Side-chain swaps in a minibinder against a TnsA-domain protein

The target is a TnsA endonuclease N-terminal domain-containing protein from Bacillaceae.

Target sequence, possibly one domain of the protein: MAKRNRGTTKKKIEKWTLEGRGQGVGEDYKPWLTIQDVPSEGITPRHKGWKTGRIHHLMSQLELHYLYELEWSQAVIDIREQYPLLPLERTIEIAESLGIKHPNDPKTQEPIVMTTDFMIQQSPPAMISYLQGK

Starting minibinder: MSEYFLALIPWAEDDAGEISDLDRLAVLAFIEMIRSRSPPGSRIRAAVERNPETGTLDVLVRRDRQ

Co-folded model of the target and the binder:
Amino acid sequence: MAKRNRGTTKKKIEKWTLEGRGQGVGEDYKPWLTIQDVPSEGITPRHKGWKTGRIHHLMSQLELHYLYELEWSQAVIDIREQYPLLPLERTIEIAESLGIKHPNDPKTQEPIVMTTDFMIQQSPPAMISYLQGK
Amino acid sequence: MSEYFLALIPWAEDDAGEISDLDRLAVLAFIEMIRSRSPPGSRIRAAVERNPETGTLDVLVRRDRQ
């Protein structure tokens, strides 16, 4: 008998937020997802970042490659992997305005918190002309 | 004071080089997340650029605080 899991996503967001996930900067940042939260059939590396002074949780070798590129860049100040796109209500609103379906948990049909693989804080890039107008 | 935030969104180039609907959502959600966590009066500007060296869409956001 399938149970209705209304609020499971909301309860998880509240719990994980209270645990400090998706919060902090630099050495104090705690990812929204860790390698222990996601089943993996491949190598899920952990790498101590010299810019941040913490062990990064990476979900693939491709992400490890990106991390090395970021570590090499003098412009990069901070690297926050698995960064949550919160608040969830806002991503749902954006999806509706675009006429697309928001990512959902296939079992519960509840919306899931989207994450970006990396959120990077950096010094001014050479290509800031787009940000300063045309 | 200006701050710069970058998201790297991995993507495979399609037949027309178009950004998928999910990628568009991720781009706008990243920008909105920065805006929602910014102090009142902050100005947010953003640009999206393809990065063929990394195979990503690079979303660069500048935040100017008062």

All structures and binding changes described here are computed predictions, not measurements.

The first design, L6→M + L60→M, seems in the prediction to bind about as strongly as the starting binder. On the binder's first strand, M6 keeps the backbone hydrogen bond and side-chain contact with target I120 but loses Q122. On the third strand, M60 gives up the leucine's contacts with target P125 and L131. Binder L8 gains a backbone bond to target F118, yet the net effect is neutral and neither swap is kept.

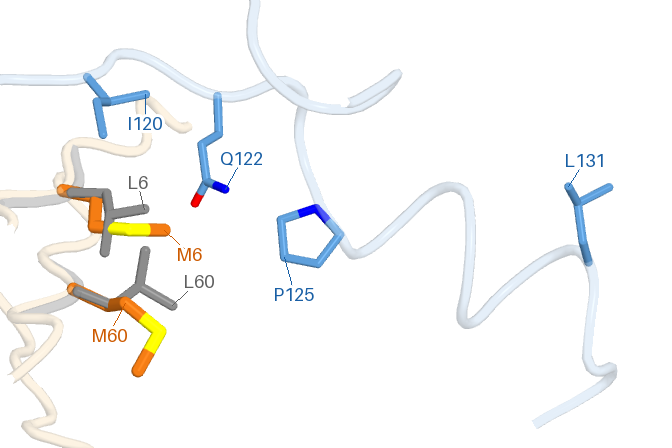
L6→M + L60→M beside target I120, Q122, P125 and L131, with old side chains in gray, new ones in orange and target residues in blue. Here and below, any dashes link polar atoms that lie close in one sampled model; the discussion ignores those that don't recur across predictions.

With A47→V, predicted binding holds steady. The alanine, on the binder's second strand, rests against target Y130, whereas the valine finds no lasting partner. That contact apparently contributes little, and the starting binder remains the best design so far.

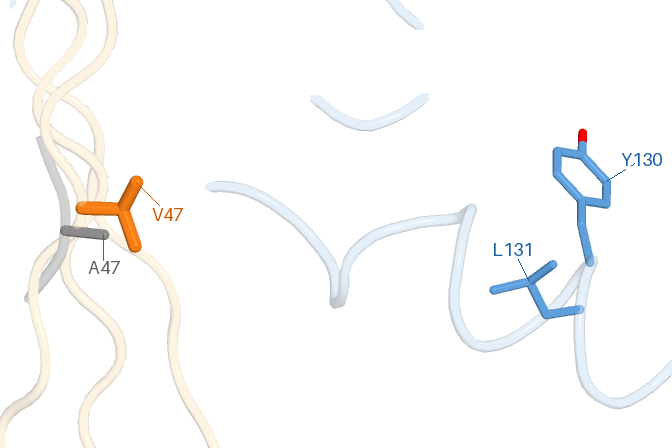
A47→V with target Y130 and L131.

The R45→E variant is modelled to bind as tightly as the best design so far. Binder R45, also on the second strand, only grazes target L131, and the glutamate makes no persistent contact. Reversing the charge is probably harmless because the position is peripheral. The swap is not retained.

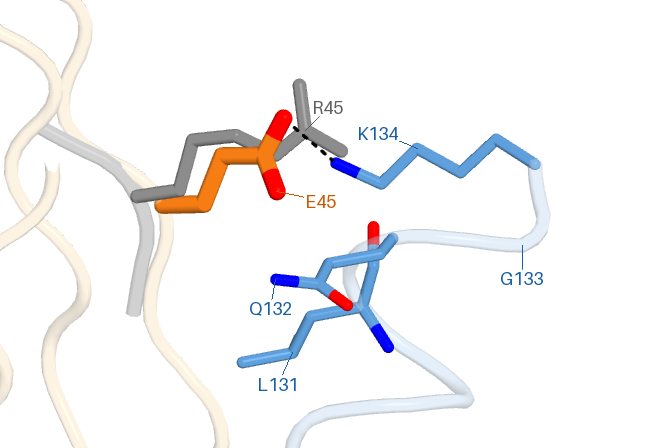
R45→E near target L131, Q132, G133 and K134.

The binder bearing L25→F + E32→Y is predicted to perform far worse than the best design so far. Before the swaps, L25 on the binder's first helix nestles among target I94, A95, I100 and M114, while E32 forms a salt bridge with target R90 and touches I94. Afterwards the binder cannot be placed reliably, so there are no new contacts to read. A rigid ring may crowd the leucine's hydrophobic site, and tyrosine cannot supply the negative charge that suits R90. Either could be responsible, and both are discarded.

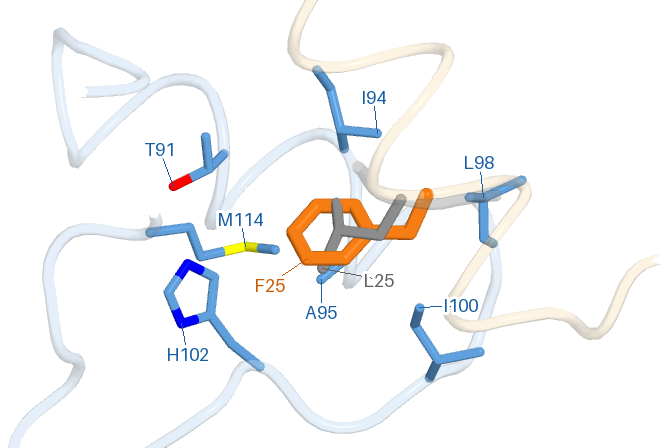
L25→F among target T91, I94, A95, L98, I100, H102 and M114.

For E49→L + L60→S, the prediction is probably no real difference in affinity. Binder E49, on the second strand, merely brushes target M127 and Y130, and the leucine engages neither. The small, polar S60 loses target P125 and L131, as methionine did, which again suggests that these contacts are dispensable. The pair is set aside.

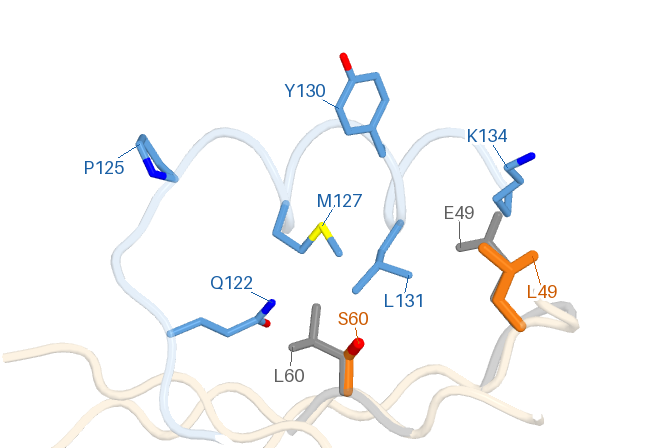
L60→S + E49→L near target Q122, P125, M127, Y130, L131 and K134.

Under D21→Y + T54→F, computed binding holds. Y21, in the binder's first helix, leans on target I100 just as the aspartate does. In a binder loop, T54 has a backbone hydrogen bond to target Y66, which F54 exchanges for side-chain contact with L62, H65, Y66 and E69. Meanwhile binder L8 gains backbone bonds to target D117 and F118 but loses I120. The broader footprint brings no net benefit, and neither swap is adopted.

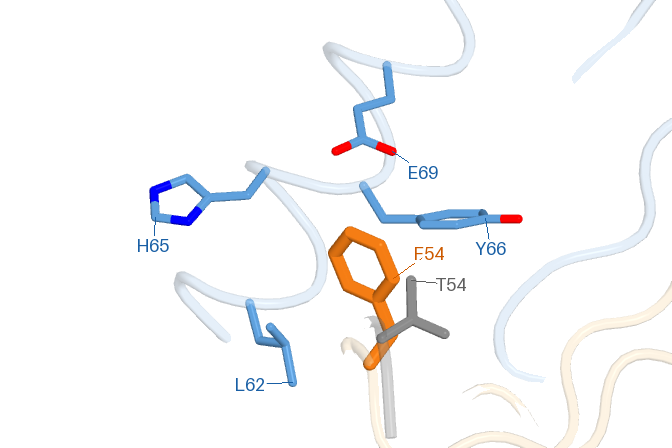
T54→F with target L62, H65, Y66 and E69, the old binder laid onto the new pose.

It seems from the model that the S36→Q variant binds about as strongly as the best design so far. The serine, on the binder's first helix, lies just within reach of target L86 and P87, and the longer glutamine rests against R90 instead. Contact between these flexible, polar side chains may be worth little, and the starting sequence stands.

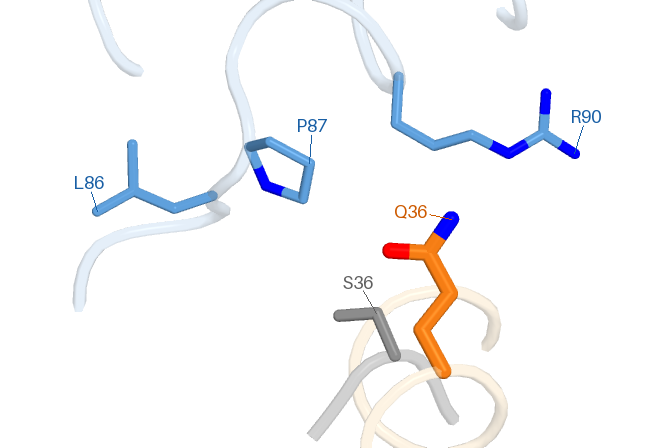
S36→Q with target L86, P87 and R90.

With A26→M, predicted binding improves. The alanine on the binder's first helix scarcely reaches target L85 and M114, whereas methionine settles against both and extends to T116. The likely explanation is that a long, flexible, nonpolar side chain fills space that the methyl group leaves empty, enlarging the hydrophobic contact next to binder L25. This becomes the best design so far, and M26 is carried forward.

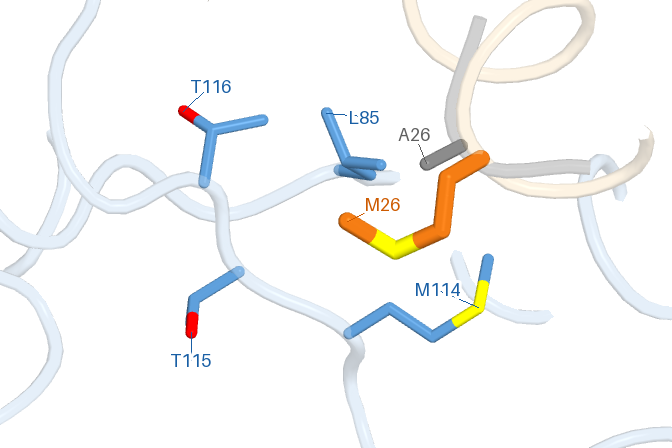
A26→M with target L85, M114, T115 and T116.

The L6→Y + I9→T variant is modelled to bind less tightly than the best design so far. Binder Y6 preserves the backbone bond and side-chain contact with target I120, adds contact with Q122 and M127, and hydrogen-bonds to Q122. Neither residue at binder position 9 engages the target consistently. The neighbouring binder F5 loses target Q121, but the contacts do not clearly explain the decline, and both swaps are dropped.

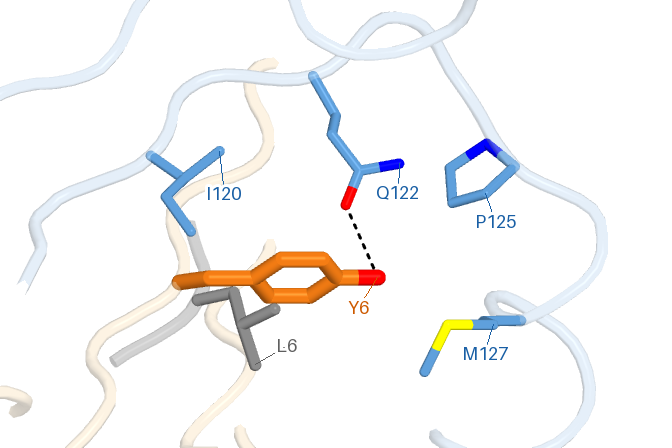
L6→Y with target I120, Q122, P125 and M127.

The binder bearing L6→F alone is predicted to underperform the best design so far. The phenylalanine keeps the leucine's interactions with target I120 and also reaches M127, so no lost contact accounts for the result. Since both aromatic residues appear in weaker designs and methionine in a neutral one, a plausible inference is that a bulky ring fits poorly where the binder and target strands pair. L6 stays.

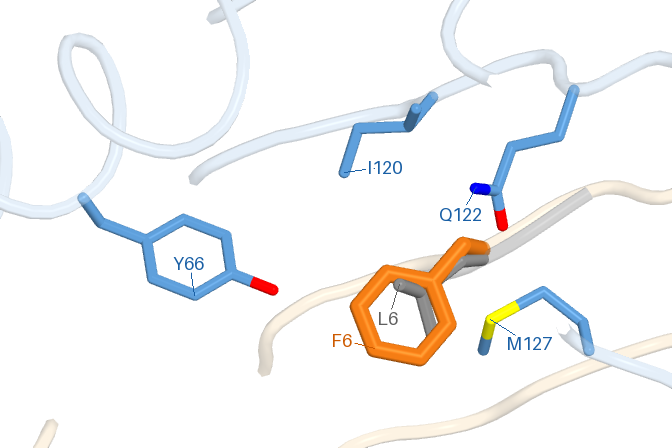
L6→F with target Y66, I120, Q122 and M127.

For F5→L, the model points to probably no real change in affinity. On the binder's first strand, leucine lies against target M119 and Q121 as phenylalanine does, and binder I34 now also meets M119. A sizeable nonpolar side chain appears sufficient here, aromatic or not. The swap is not taken up.

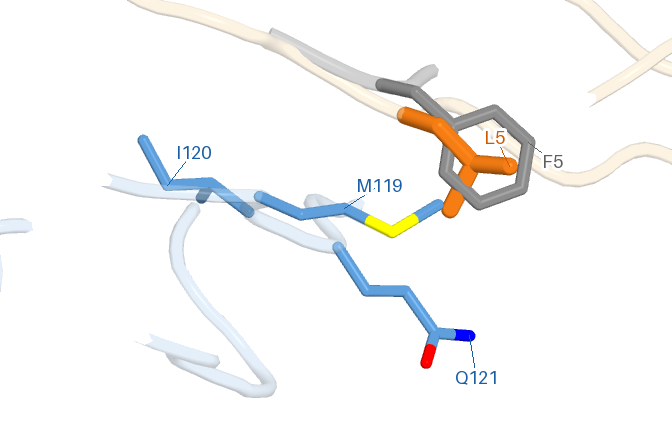
F5→L with target M119, I120 and Q121.

Under L8→I + E32→D, computed binding improves. Binder L8 touches target F118 and I120 and has a backbone bond to F118. I8 keeps all of this, reaches target Y66 and adds backbone bonding to D117, while binder A7 comes against target T116. Isoleucine's branching near the backbone favors strand conformations, which may help extend the pairing. On the helix, the shorter D32 preserves the salt bridge to target R90 and the contact with I94, and fits more closely against R90. The credit cannot be divided, and both swaps join M26 in the best design so far.

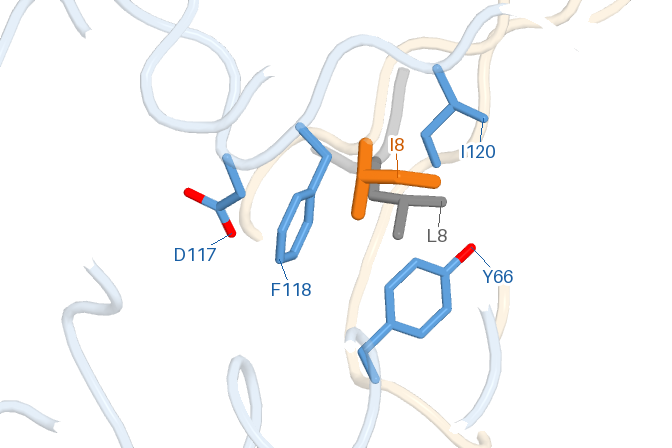
L8→I with target Y66, D117, F118 and I120.

The M33→Q + R45→E variant seems, as modelled, to bind about as strongly as the best design so far. On the binder's first helix, M33 makes nonpolar contact with target Y83 and L85. Q33 instead hydrogen-bonds to Y83 and the backbone of L86, while binder R37 loses its own bond to that backbone. Position 45 is out of contact before and after. The gains and losses may simply cancel, and the pair is not kept.

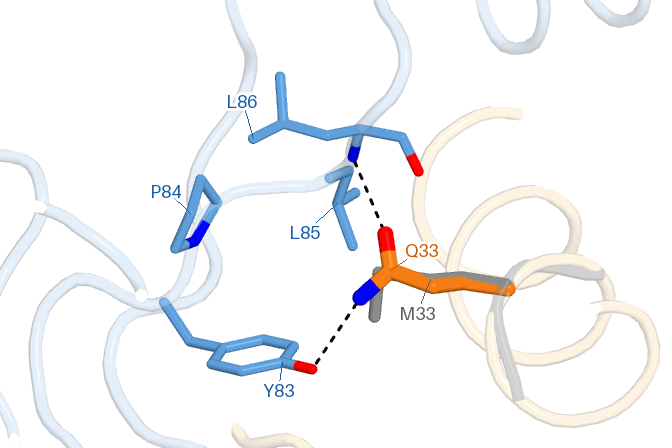
M33→Q with target Y83, P84, L85 and L86.

With L60→N, predicted binding is steady. By this stage binder L60 only skims target Q122, P125 and I128, and asparagine retains just a faint contact with Q122. As with methionine and serine, the position appears to matter little to the interface, and the leucine remains.

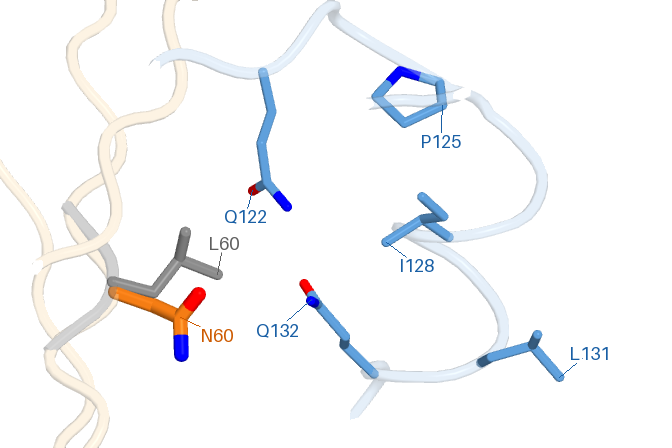
L60→N near target Q122, P125, I128, L131 and Q132.

The I8→F + D21→V variant is computed to bind less tightly than the best design so far. Binder F8 touches only target I120, losing Y66, F118 and the backbone bonds to D117 and F118. Nearby, binder A7 and P10 part from target T116 and D117. Binder V21 keeps target I100 and adds L98. The ring probably pries open this end of the strand pairing, although a cost from the valine cannot be excluded. Both swaps are rejected.

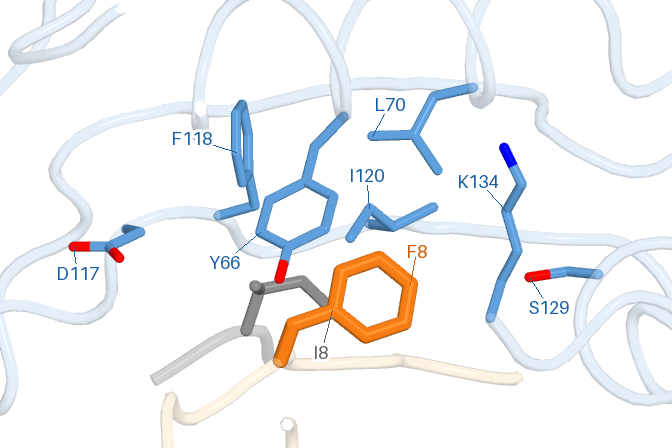
I8→F with target Y66, L70, D117, F118 and I120.

The binder bearing M33→Q + T54→R is predicted to outperform the best design so far. Q33 again trades nonpolar contact for hydrogen bonds to target Y83 and the L86 backbone, displacing binder R37, and now also bonds to the backbone of P84. Binder F30 gains contact with target Y83. In the loop, R54 lies against target Y66 as the threonine does by this stage, and its flat, charged tip could suit an aromatic ring. Because Q33 brought no gain alongside E45, the benefit may come from R54 or from the combination, but neither is tested alone. Both are kept.

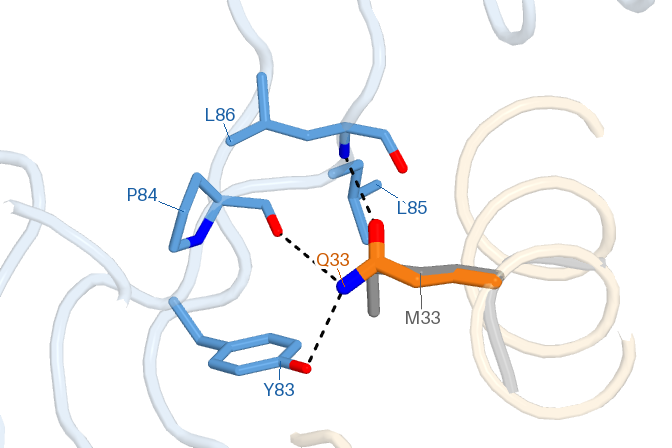
M33→Q with target Y83, P84, L85 and L86.

This last design is the best overall. It carries L8→I + A26→M + E32→D + M33→Q + T54→R, has a confidently modelled interface, and is predicted to bind far better than the starting binder.

Final sequence: MSEYFLAIIPWAEDDAGEISDLDRLMVLAFIDQIRSRSPPGSRIRAAVERNPERGTLDVLVRRDRQ

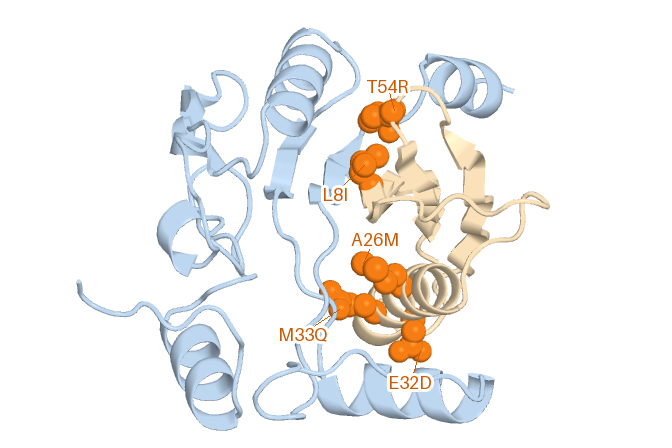
The final complex, with the target in pale blue, the binder in pale orange and side chains that differ from the start as orange spheres.

Against this target, the predictions favor a binder that pairs a strand with target D117 to Q122 and lays a helix across the adjoining hydrophobic surface. On the strand, binder positions 4, 6 and 8 supply the backbone bonds, with Y4 also covering target P124, P125 and I128. Position 5 accepts phenylalanine or leucine, position 6 suits leucine or methionine, and position 8 does best with isoleucine, though that gain is shared with D32. Aromatic rings at 6, and probably at 8, are best avoided.

On the helix, the predictions favor a long nonpolar side chain at 26 to reach target L85, M114 and T116, the only gain traced to a single swap. They also support keeping leucine at 25 and an acidic residue at 32 facing target R90, since making both aromatic is the most damaging change seen. Glutamine at 33, bonding to the target's Y83 to L86 loop, is favored together with arginine at 54 beside target Y66. Swaps at binder positions 36, 45, 47, 49 and 60 offer little, and extra contacts do not in themselves raise predicted affinity.